The problem here is one of mixed chemistry. The target is a MerR family transcriptional regulator from Actinomycetes, possibly only one domain of it, and the chosen site is mostly helical, with arginines, glutamates and leucines crowded side by side. A binder has to answer charge with opposite charge while still covering the greasy patches between. The binder is a nanobody, a single antibody domain that reaches its target mainly through three loops, CDR1 to CDR3. Every structure and outcome below was computed, with predicted complexes judged at their interface; nothing was measured.

Target sequence: MAGTIHIGEVAERTGLSLRTLRHYDDVGLVKPSDRTDAGYRLYTDADVERILLIRRMKPLGFSLDQMGEVLTASAALAKDPSDATARAALDSFVADAEQRREKLAAQLEAAEELIERLASPLQPPANRAASGRVHDGTRA
Starting binder sequence: EVQLVESGGGLVQTGDSLRLSCAASGSTSGILLMAWFRQAPGKQRELVARVDVLEPTQYADFAKVRFTISRDTAKQTVYLQMSSLRPEDTAVYYCAVERRVRLYWGQGTQVTVSS

Folding the sequences together gives this model.
Amino acid sequence: MAGTIHIGEVAERTGLSLRTLRHYDDVGLVKPSDRTDAGYRLYTDADVERILLIRRMKPLGFSLDQMGEVLTASAALAKDPSDATARAALDSFVADAEQRREKLAAQLEAAEELIERLASPLQPPANRAASGRVHDGTRA
Amino acid sequence: EVQLVESGGGLVQTGDSLRLSCAASGSTSGILLMAWFRQAPGKQRELVARVDVLEPTQYADFAKVRFTISRDTAKQTVYLQMSSLRPEDTAVYYCAVERRVRLYWGQGTQVTVSS
């Protein structure tokens, strides 16, 4: 059928396993838009885009239930842009996502600092040579 | 909008190497995934290799030993280094990019491997 693909290609395009994609269908997170006469799952571009959206929510630590609430609210607003309950749900998710984004940004800065320090092997450890008897109890 | 331009395809002999490149231009901020797919005549399009910010680099089984994918983030360009080419590698090779929850596809570049 034009405009649809089977679950194997969805896995290839999105990097998710077949088990994960079947699980998303089973729990109603992302259902295929259609099925073949033999019952094989058929996904549209819009279905794939929902899966790509999930790929962004998982690294932020959102649960399957939270991701489902986002997709439901998003669909409700597409149907009725004046849906105040759906808008409030998305606004709350955006606020939560912003806090998680800020945490990731801080972790990135910390990782960059660590890499920079370790990539400078010509500098002797100041704690060992310069401080004399100072001992770091967590020395690795 | 993202525009994708593949290059590097051509006619080669069994055992040869080729390097494909795909340059993304236009609105390229936020590209998370760049990939190569291929489609041989009469066959379904299939993944060759994928480089991804969110997931580990992945290769199709047929590509794991002979092909290498790489990305130049500054140029927003993805490469596919193909070595030890075989006639069954003959296909149109497509660049794919994911940006802002959408997949974009190039027009494809033909690779033909003669025996």
């Amino acid at each position: 059928m034009a405009g649809t693909i089977h679950i194997g290609e969805v896995a290839e395009r999105t990097g998710l396993s077949l088990r994960t994609l079947r699980h998303y269908d089973d729990v109603g997170l992302v259902k295929p838009s259609d099925r073949t006469d033999a019952g094989y799952r058929l996904y549209t571009d819009a279905d794939v885009e929902r899966i790509l959206l999930i790929r962004r929510m998982k690294p932020l630590g959102f649960s399957l239930d939270q991701m489902g609430e986002v997709l439901t609210a998003s669909a409700a607003l597409a149907k009725d842009p004046s849906d105040a309950t759906a808008r409030a749900a998305l606004d709350s998710f955006v606020a939560d996502a912003e806090q998680r984004r800020e945490k990731l940004a801080a972790q990135l800065e910390a990782a960059e600092e660590l890499i920079e320090r370790l990539a400078s092997p010509l500098q002797p450890p100041a704690n060992r040579a310069a401080s004399g008897r100072v001992h770091d109890g967590t020395r690795a | 909008e993202v525009q994708l331009v593949e290059s590097g395809g051509g006619l080669v002999q069994t055992g040869d190497s080729l390097r494909l490149s795909c340059a993304a231009s236009g609105s390229t901020s936020g590209i998370l995934l760049m990939a190569w797919f291929r489609q041989a005549p009469g066959k379904q399009r299939e993944l060759v290799a994928r480089v991804d910010v969110l997931e580990p680099t992945q290769y199709a089984d047929f590509a794991k030993v002979r092909f290498t994918i790489s990305r130049d983030t500054a140029k927003q360009t993805v490469y596919l280094q193909m070595s030890s080419l075989r006639p069954e590698d003959t296909a149109v090779y497509y660049c794919a990019v994911e940006r802002r929850v959408r997949l974009y596809w190039g027009q494809g570049t033909q690779v033909t491997v003669s025996s």

Residues are counted sequentially along each chain, not by an antibody numbering scheme. In the starting model, binder CDR2 residue D52 formed a salt bridge with target R55, and L54 packed on that same arginine. In CDR3, E98 paired with target R56, R102 paired with target E49, and V101 sat among target E49, L52, L53 and R56. The side chain of binder R50 hydrogen-bonded to the backbone of target E12. Framework residues F37, L47 and W105 covered target E12 and R13. This starting design was the first reference.

Following L32->F + L33->M, the binder–target complex was predicted to show improved binding. Both residues lie in CDR1. L32 had made only slight contact with target R55 and R56, whereas F32 packed against R56; M33 kept a marginal contact with R13. A flat aromatic ring can stack well on an arginine side chain, which may explain the gain, though the two edits were not separated. The pair became the new reference.

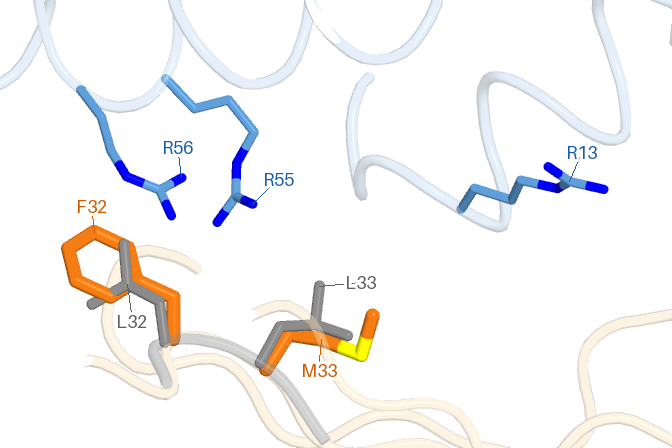
Binder edits L32->F and L33->M, old side chains in gray and new ones in orange, near target R13, R55 and R56 in blue. Only one of the repeated predictions is pictured each time, with dashes for its possible hydrogen bonds; some don't hold up in repeat predictions, and the text doesn't count them.

Per the model, binding after E98->Q + V101->D, relative to the reference, moved sharply downward. Both positions are in CDR3. E98 had packed on target L52 and bridged R55 and R56, while V101 had nestled among E49, L52, L53 and R56. The variant could not be placed reliably, so its own contacts cannot be read. Glutamine's lack of charge opposite two arginines is a likely part of the cause. The reference stayed.

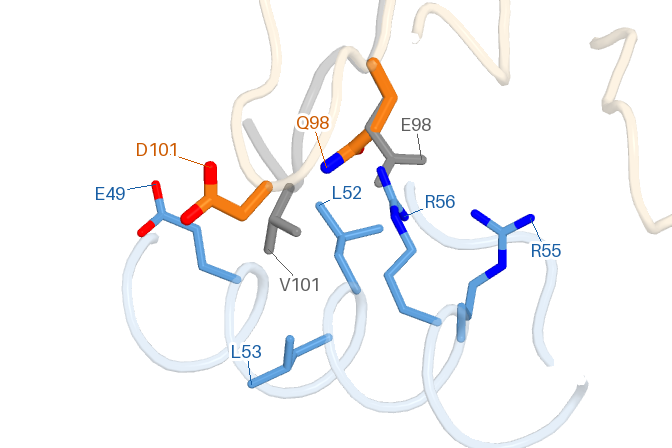
Binder edits E98->Q and V101->D, laid onto the earlier design's pose, near target E49, L52, L53, R55 and R56.

Once the F32->V + R50->D + D52->S variant was considered, binding was expected to decrease greatly relative to the reference. F32 had packed on target R56; in CDR2, D52 had bridged R55, and R50 had lain near that arginine with like charge. No trustworthy placement emerged for the variant. Serine cannot replace the charge that D52 offered R55, a plausible contributor among three simultaneous edits. The reference was kept.

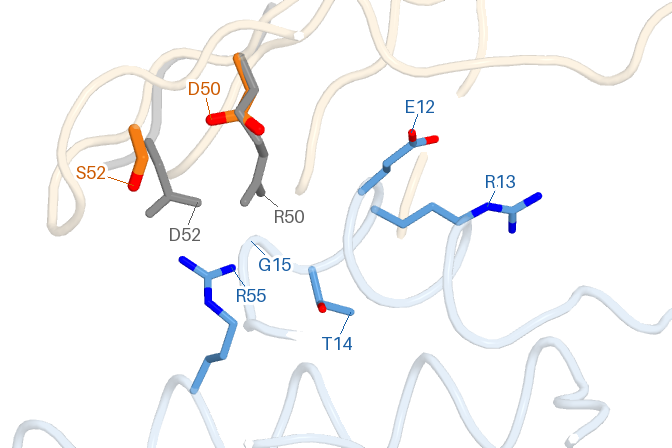
Binder edits R50->D and D52->S, laid onto the earlier design's pose, near target E12, R13, T14, G15 and R55.

D52->Q + V101->E — predicted call: far worse. The first edit again took away the acid that paired with target R55, and the second put an acid where V101 had packed against E49, L52, L53 and R56. The model gave no dependable pose. A negative charge beside E49 and two leucines was probably unwelcome, but the edits cannot be told apart. The reference did not change.

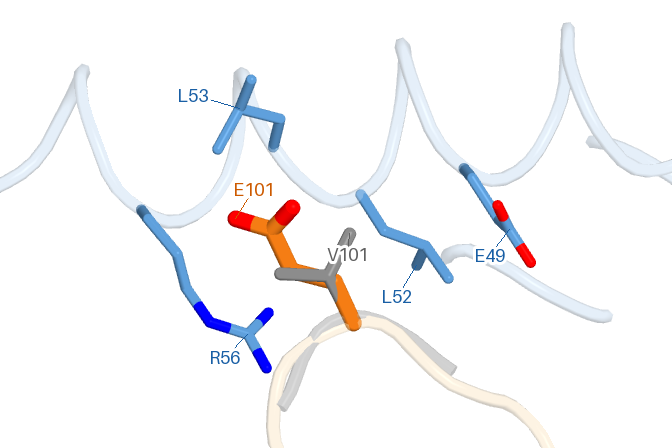
Binder edit V101->E, laid onto the earlier design's pose, near target E49, L52, L53 and R56.

Binding to the target was then examined for the G30->R variant, and the predicted result was a gain over the reference. Position 30 is in CDR1, and neither the glycine nor the arginine made a steady contact with the target. Elsewhere, E98 gave up its salt bridge with R55 while keeping the one with R56. The contacts therefore do not explain the improvement. The edit was carried forward as part of the new reference.

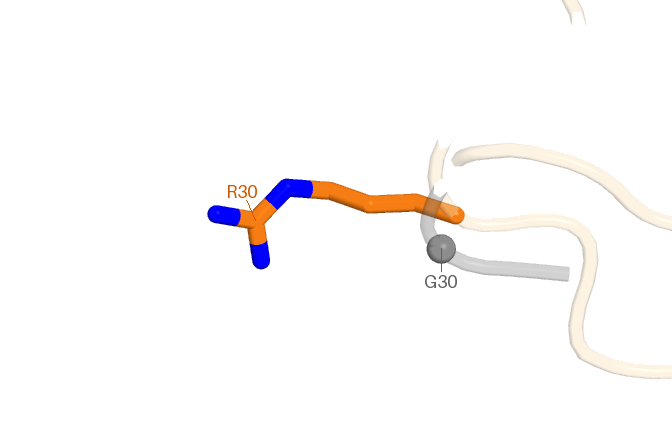
Binder edit G30->R, with no target residue close enough to be drawn.

Following R50->F + D52->Q + L103->F, the complex was predicted to show severely impaired binding. R50's side chain had hydrogen-bonded to the backbone of target E12, D52 had bridged R55, and L103 in CDR3 had packed on R13 and L52. The variant's arrangement was too uncertain to interpret. Phenylalanine at 50 cannot form the side-chain hydrogen bond, which may have contributed. The reference held.

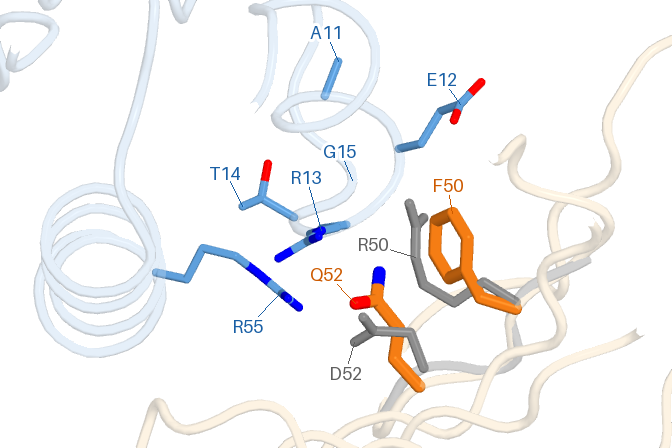
Binder edits R50->F and D52->Q, laid onto the earlier design's pose, near target A11, E12, R13, T14, G15 and R55.

Per the model, binding after E55->W + E98->Q + V101->Y, relative to the reference, moved far downward. E55, in CDR2, had only grazed target R55. E98 had packed on L52 and bridged R56, and V101 had filled the space among E49, L52, L53 and R56. Again the pose was unreliable. The loss of E98's charge opposite R56 is one reasonable suspect, with blame still shared among the three. The reference stood.

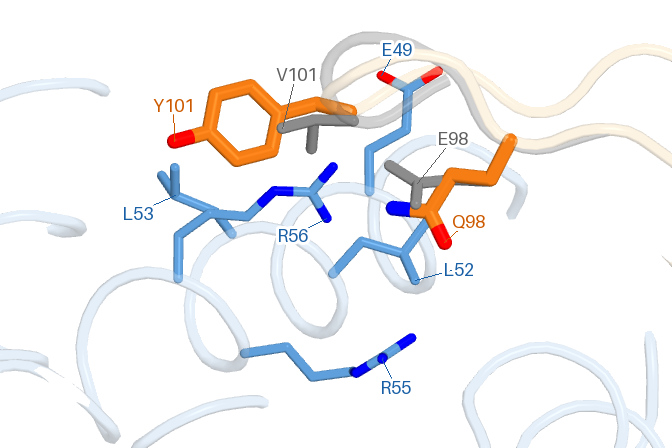
Binder edits V101->Y and E98->Q, laid onto the earlier design's pose, near target E49, L52, L53, R55 and R56.

Once the L54->Y + E55->F variant was considered, binding was expected to stay about level with the reference. In CDR2, L54 had packed on target R55; Y54 covered both R55 and P59. F55 replaced a marginal touch with packing on G15, L16 and R55. The added aromatic contact may have been offset by costs that the contacts do not show. The reference was not replaced.

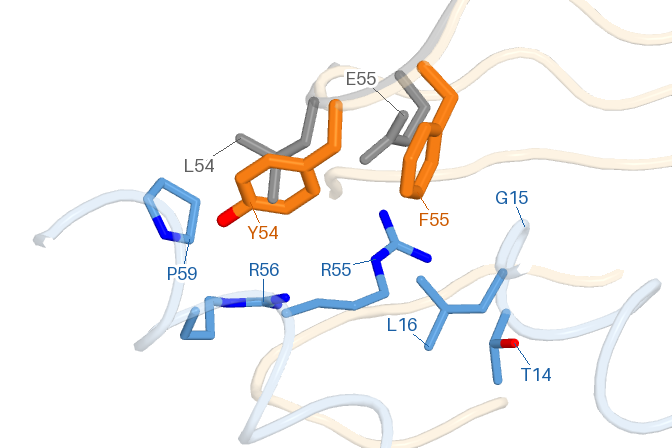
Binder edits E55->F and L54->Y near target T14, G15, L16, R55, R56 and P59.

F32->R + E98->I + R102->G — predicted call: far worse. F32 had packed on target R56, E98 had bridged that arginine, and R102 had bridged E49. No confident arrangement was returned. Together the edits put a positive charge near R56 and removed two charges that had been matched, so a poorer electrostatic fit is the likely reason. The reference remained.

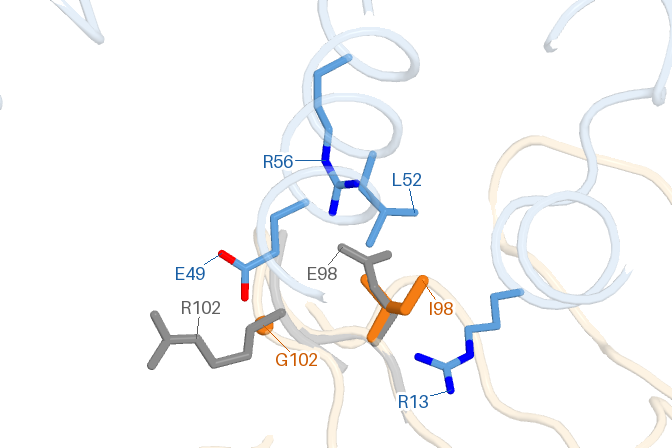
Binder edits E98->I and R102->G, laid onto the earlier design's pose, near target R13, E49, L52 and R56.

Binding was next examined for the F32->I + R50->Y + L54->S variant, and the predicted result was a large loss relative to the reference. F32 had packed on target R56, R50's side chain had held the backbone of E12, and L54 had packed on R55. The new pose could not be trusted. Isoleucine lacks an aromatic ring and serine offers little surface, so weaker packing on the arginines may have played a part. The reference was retained.

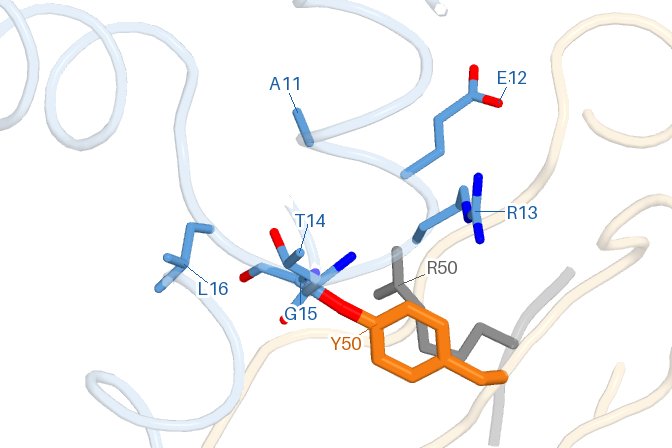
Binder edit R50->Y near target A11, E12, R13, T14, G15 and L16.

Following L54->Y + E55->F + V101->F, the complex was predicted to show improved binding. Y54 packed on target R56 and P59, and F55 on G15, L16 and R55. F101 packed on L53 and R56, where valine had also touched E49 and L52, and neighboring R102 added packing on E49 to its salt bridge. The CDR2 pair had only matched this same reference without V101->F, so the gain appears to depend on phenylalanine at 101, at least alongside that pair. Its larger aromatic surface is a probable reason. The triple became the new reference.

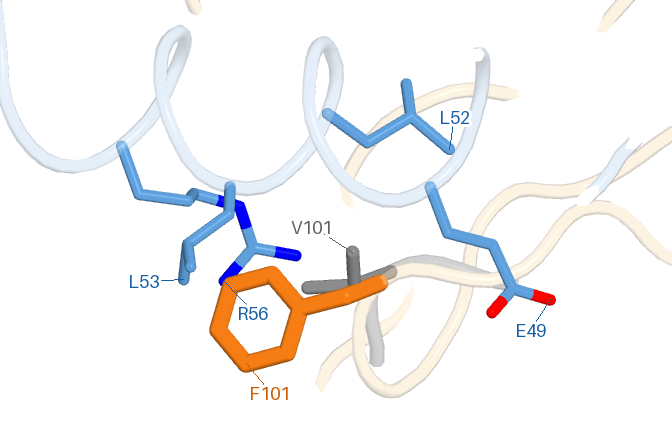
Binder edit V101->F near target E49, L52, L53 and R56.

Per the model, binding after F101->Y, relative to the reference, moved far downward. This single edit added one hydroxyl group to the ring. Y101 still packed on target L53 and R56, and also reached L52, so the listed contacts do not account for the loss. The cost of placing a polar group beside leucines is a possible explanation. The reference kept F101.

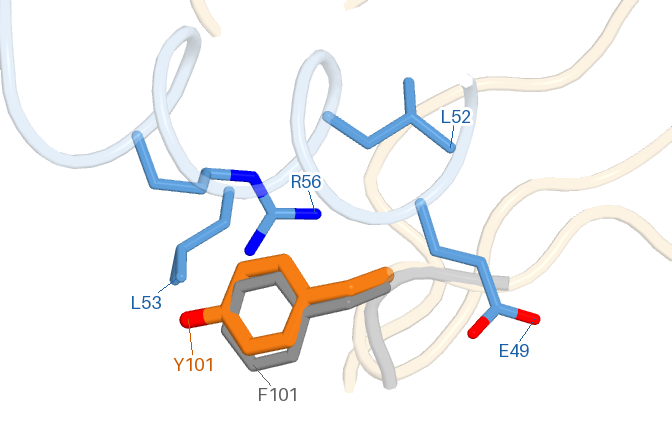
Binder edit F101->Y near target E49, L52, L53 and R56.

Once the F32->W + Y54->F variant was considered, binding was expected to decrease relative to the reference. W32 made only slight contact with target R56, where F32 had packed firmly. F54 kept R56 but lost P59, and nearby F55 let go of G15 and L16. Tryptophan's extra bulk may have fitted poorly, though the two edits were never separated. The reference was unchanged.

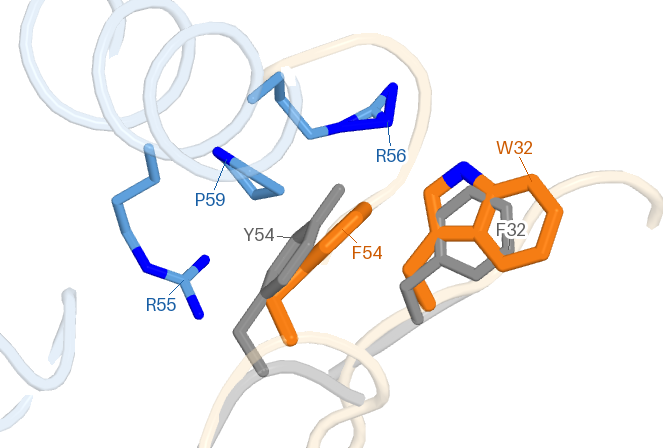
Binder edits Y54->F and F32->W near target R55, R56 and P59.

R50->D + Y54->W — predicted call: worse. D50 no longer held the backbone of target E12, and L47 lost its packing on that residue. W54 moved from R56 and P59 to P59, L60 and L104. D52 gained a salt bridge with R56 and F55 gained P59, but F55 lost G15 and L16. An aspartate near acidic E12 was probably unfavorable, although the tryptophan may share the blame. The reference stayed in place.

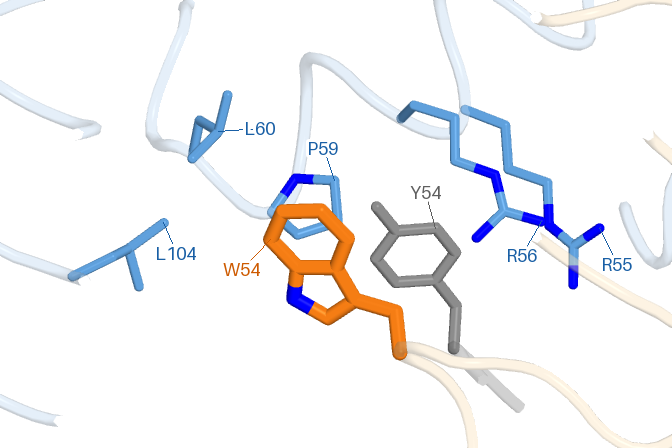
Binder edit Y54->W near target R55, R56, P59, L60 and L104.

Binding was examined for the R50->K + Y54->D + F101->I variant, and the predicted result was a large loss relative to the reference. K50 preserved the side-chain hydrogen bond to the backbone of target E12, and D54 formed a salt bridge with R55. I101 packed on L52, L53 and R56. Even so, F55 lost L16 and R102 lost its packing on E49. The loss of two aromatic rings is a likely factor, but the edits cannot be ranked. The reference was carried on.

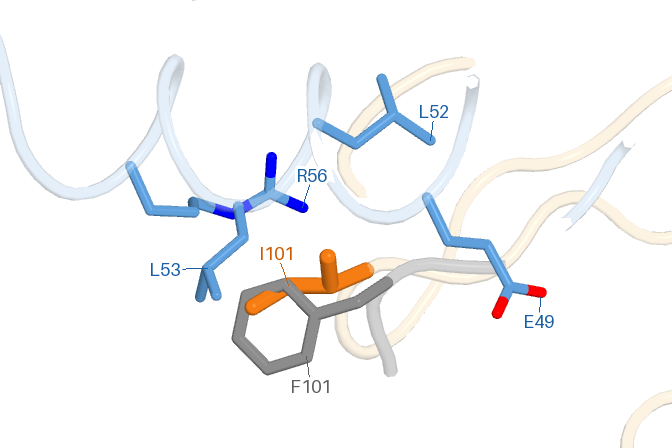
Binder edit F101->I near target E49, L52, L53 and R56.

Following F32->S, the complex was predicted to show severely impaired binding. S32 hydrogen-bonded to target R56 in place of the ring's packing, and E98 regained its salt bridge with R55. Neither compensated. As this was a single edit, the loss belongs to position 32, and the likely reason is that serine is too small to cover the arginine as phenylalanine did. The reference was left as it was.

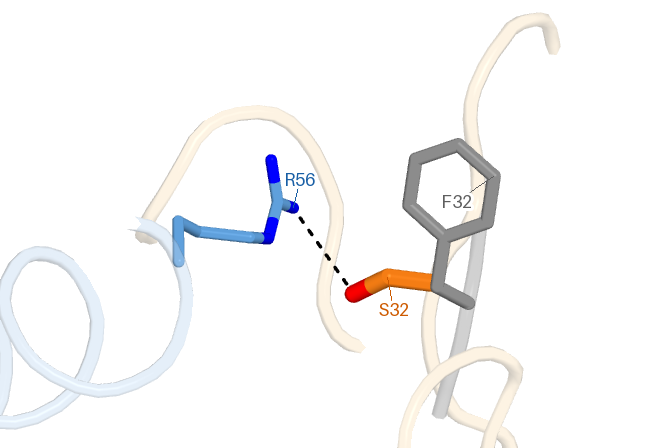
Binder edit F32->S near target R56.

The best design overall was therefore the one carrying G30->R, L32->F, L33->M, L54->Y, E55->F and V101->F. It was predicted to bind far better than the starting design.

Final binder sequence: EVQLVESGGGLVQTGDSLRLSCAASGSTSRIFMMAWFRQAPGKQRELVARVDVYFPTQYADFAKVRFTISRDTAKQTVYLQMSSLRPEDTAVYYCAVERRFRLYWGQGTQVTVSS

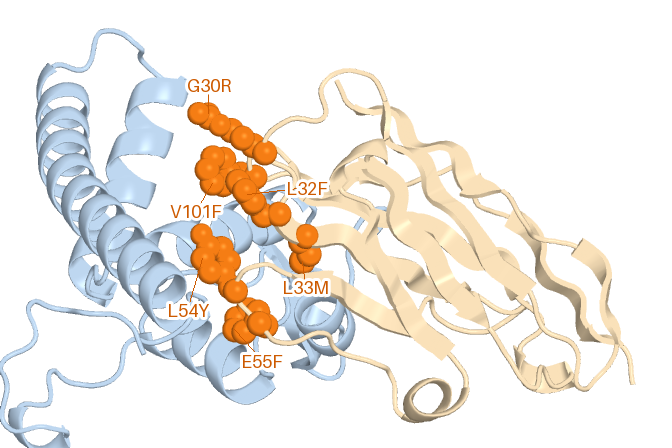
The whole final complex, target in pale blue and binder in pale orange, with the side chains that differ from the start shown as orange spheres.

What this target wants, as far as the predictions favor anything, is aromatic cover over its arginines and leucines, framed by well-matched charges. Binder position 32 favored phenylalanine against target R56: serine alone was heavily penalized, while valine, isoleucine, arginine and tryptophan fell only in company with other edits. Position 101 favored phenylalanine against L53 and R56. Tyrosine alone was much worse there, and the acids and isoleucine appeared only in failed combinations. Tyrosine at 54 and phenylalanine at 55 suited the surface around R55, R56, P59, G15 and L16, but showed a benefit only together with F101.

The charged positions are best left alone, with less certainty, because their edits always came in groups. Acids at 52 and 98 answered R55 and R56, and every round that neutralized either one fell far behind. Arginine at 102 answered E49. Arginine at 50 held the backbone of E12; even lysine, which kept that bond, sat in a failing group. L103, packed on R13 and L52, was changed only once, also in a losing group, and the framework contacts of F37, L47 and W105 were never tested. Arginine at 30 helped for reasons the contacts do not reveal. The main things to avoid are polar or undersized side chains at 32, a tyrosine at 101, and the loss of an acid facing the arginines.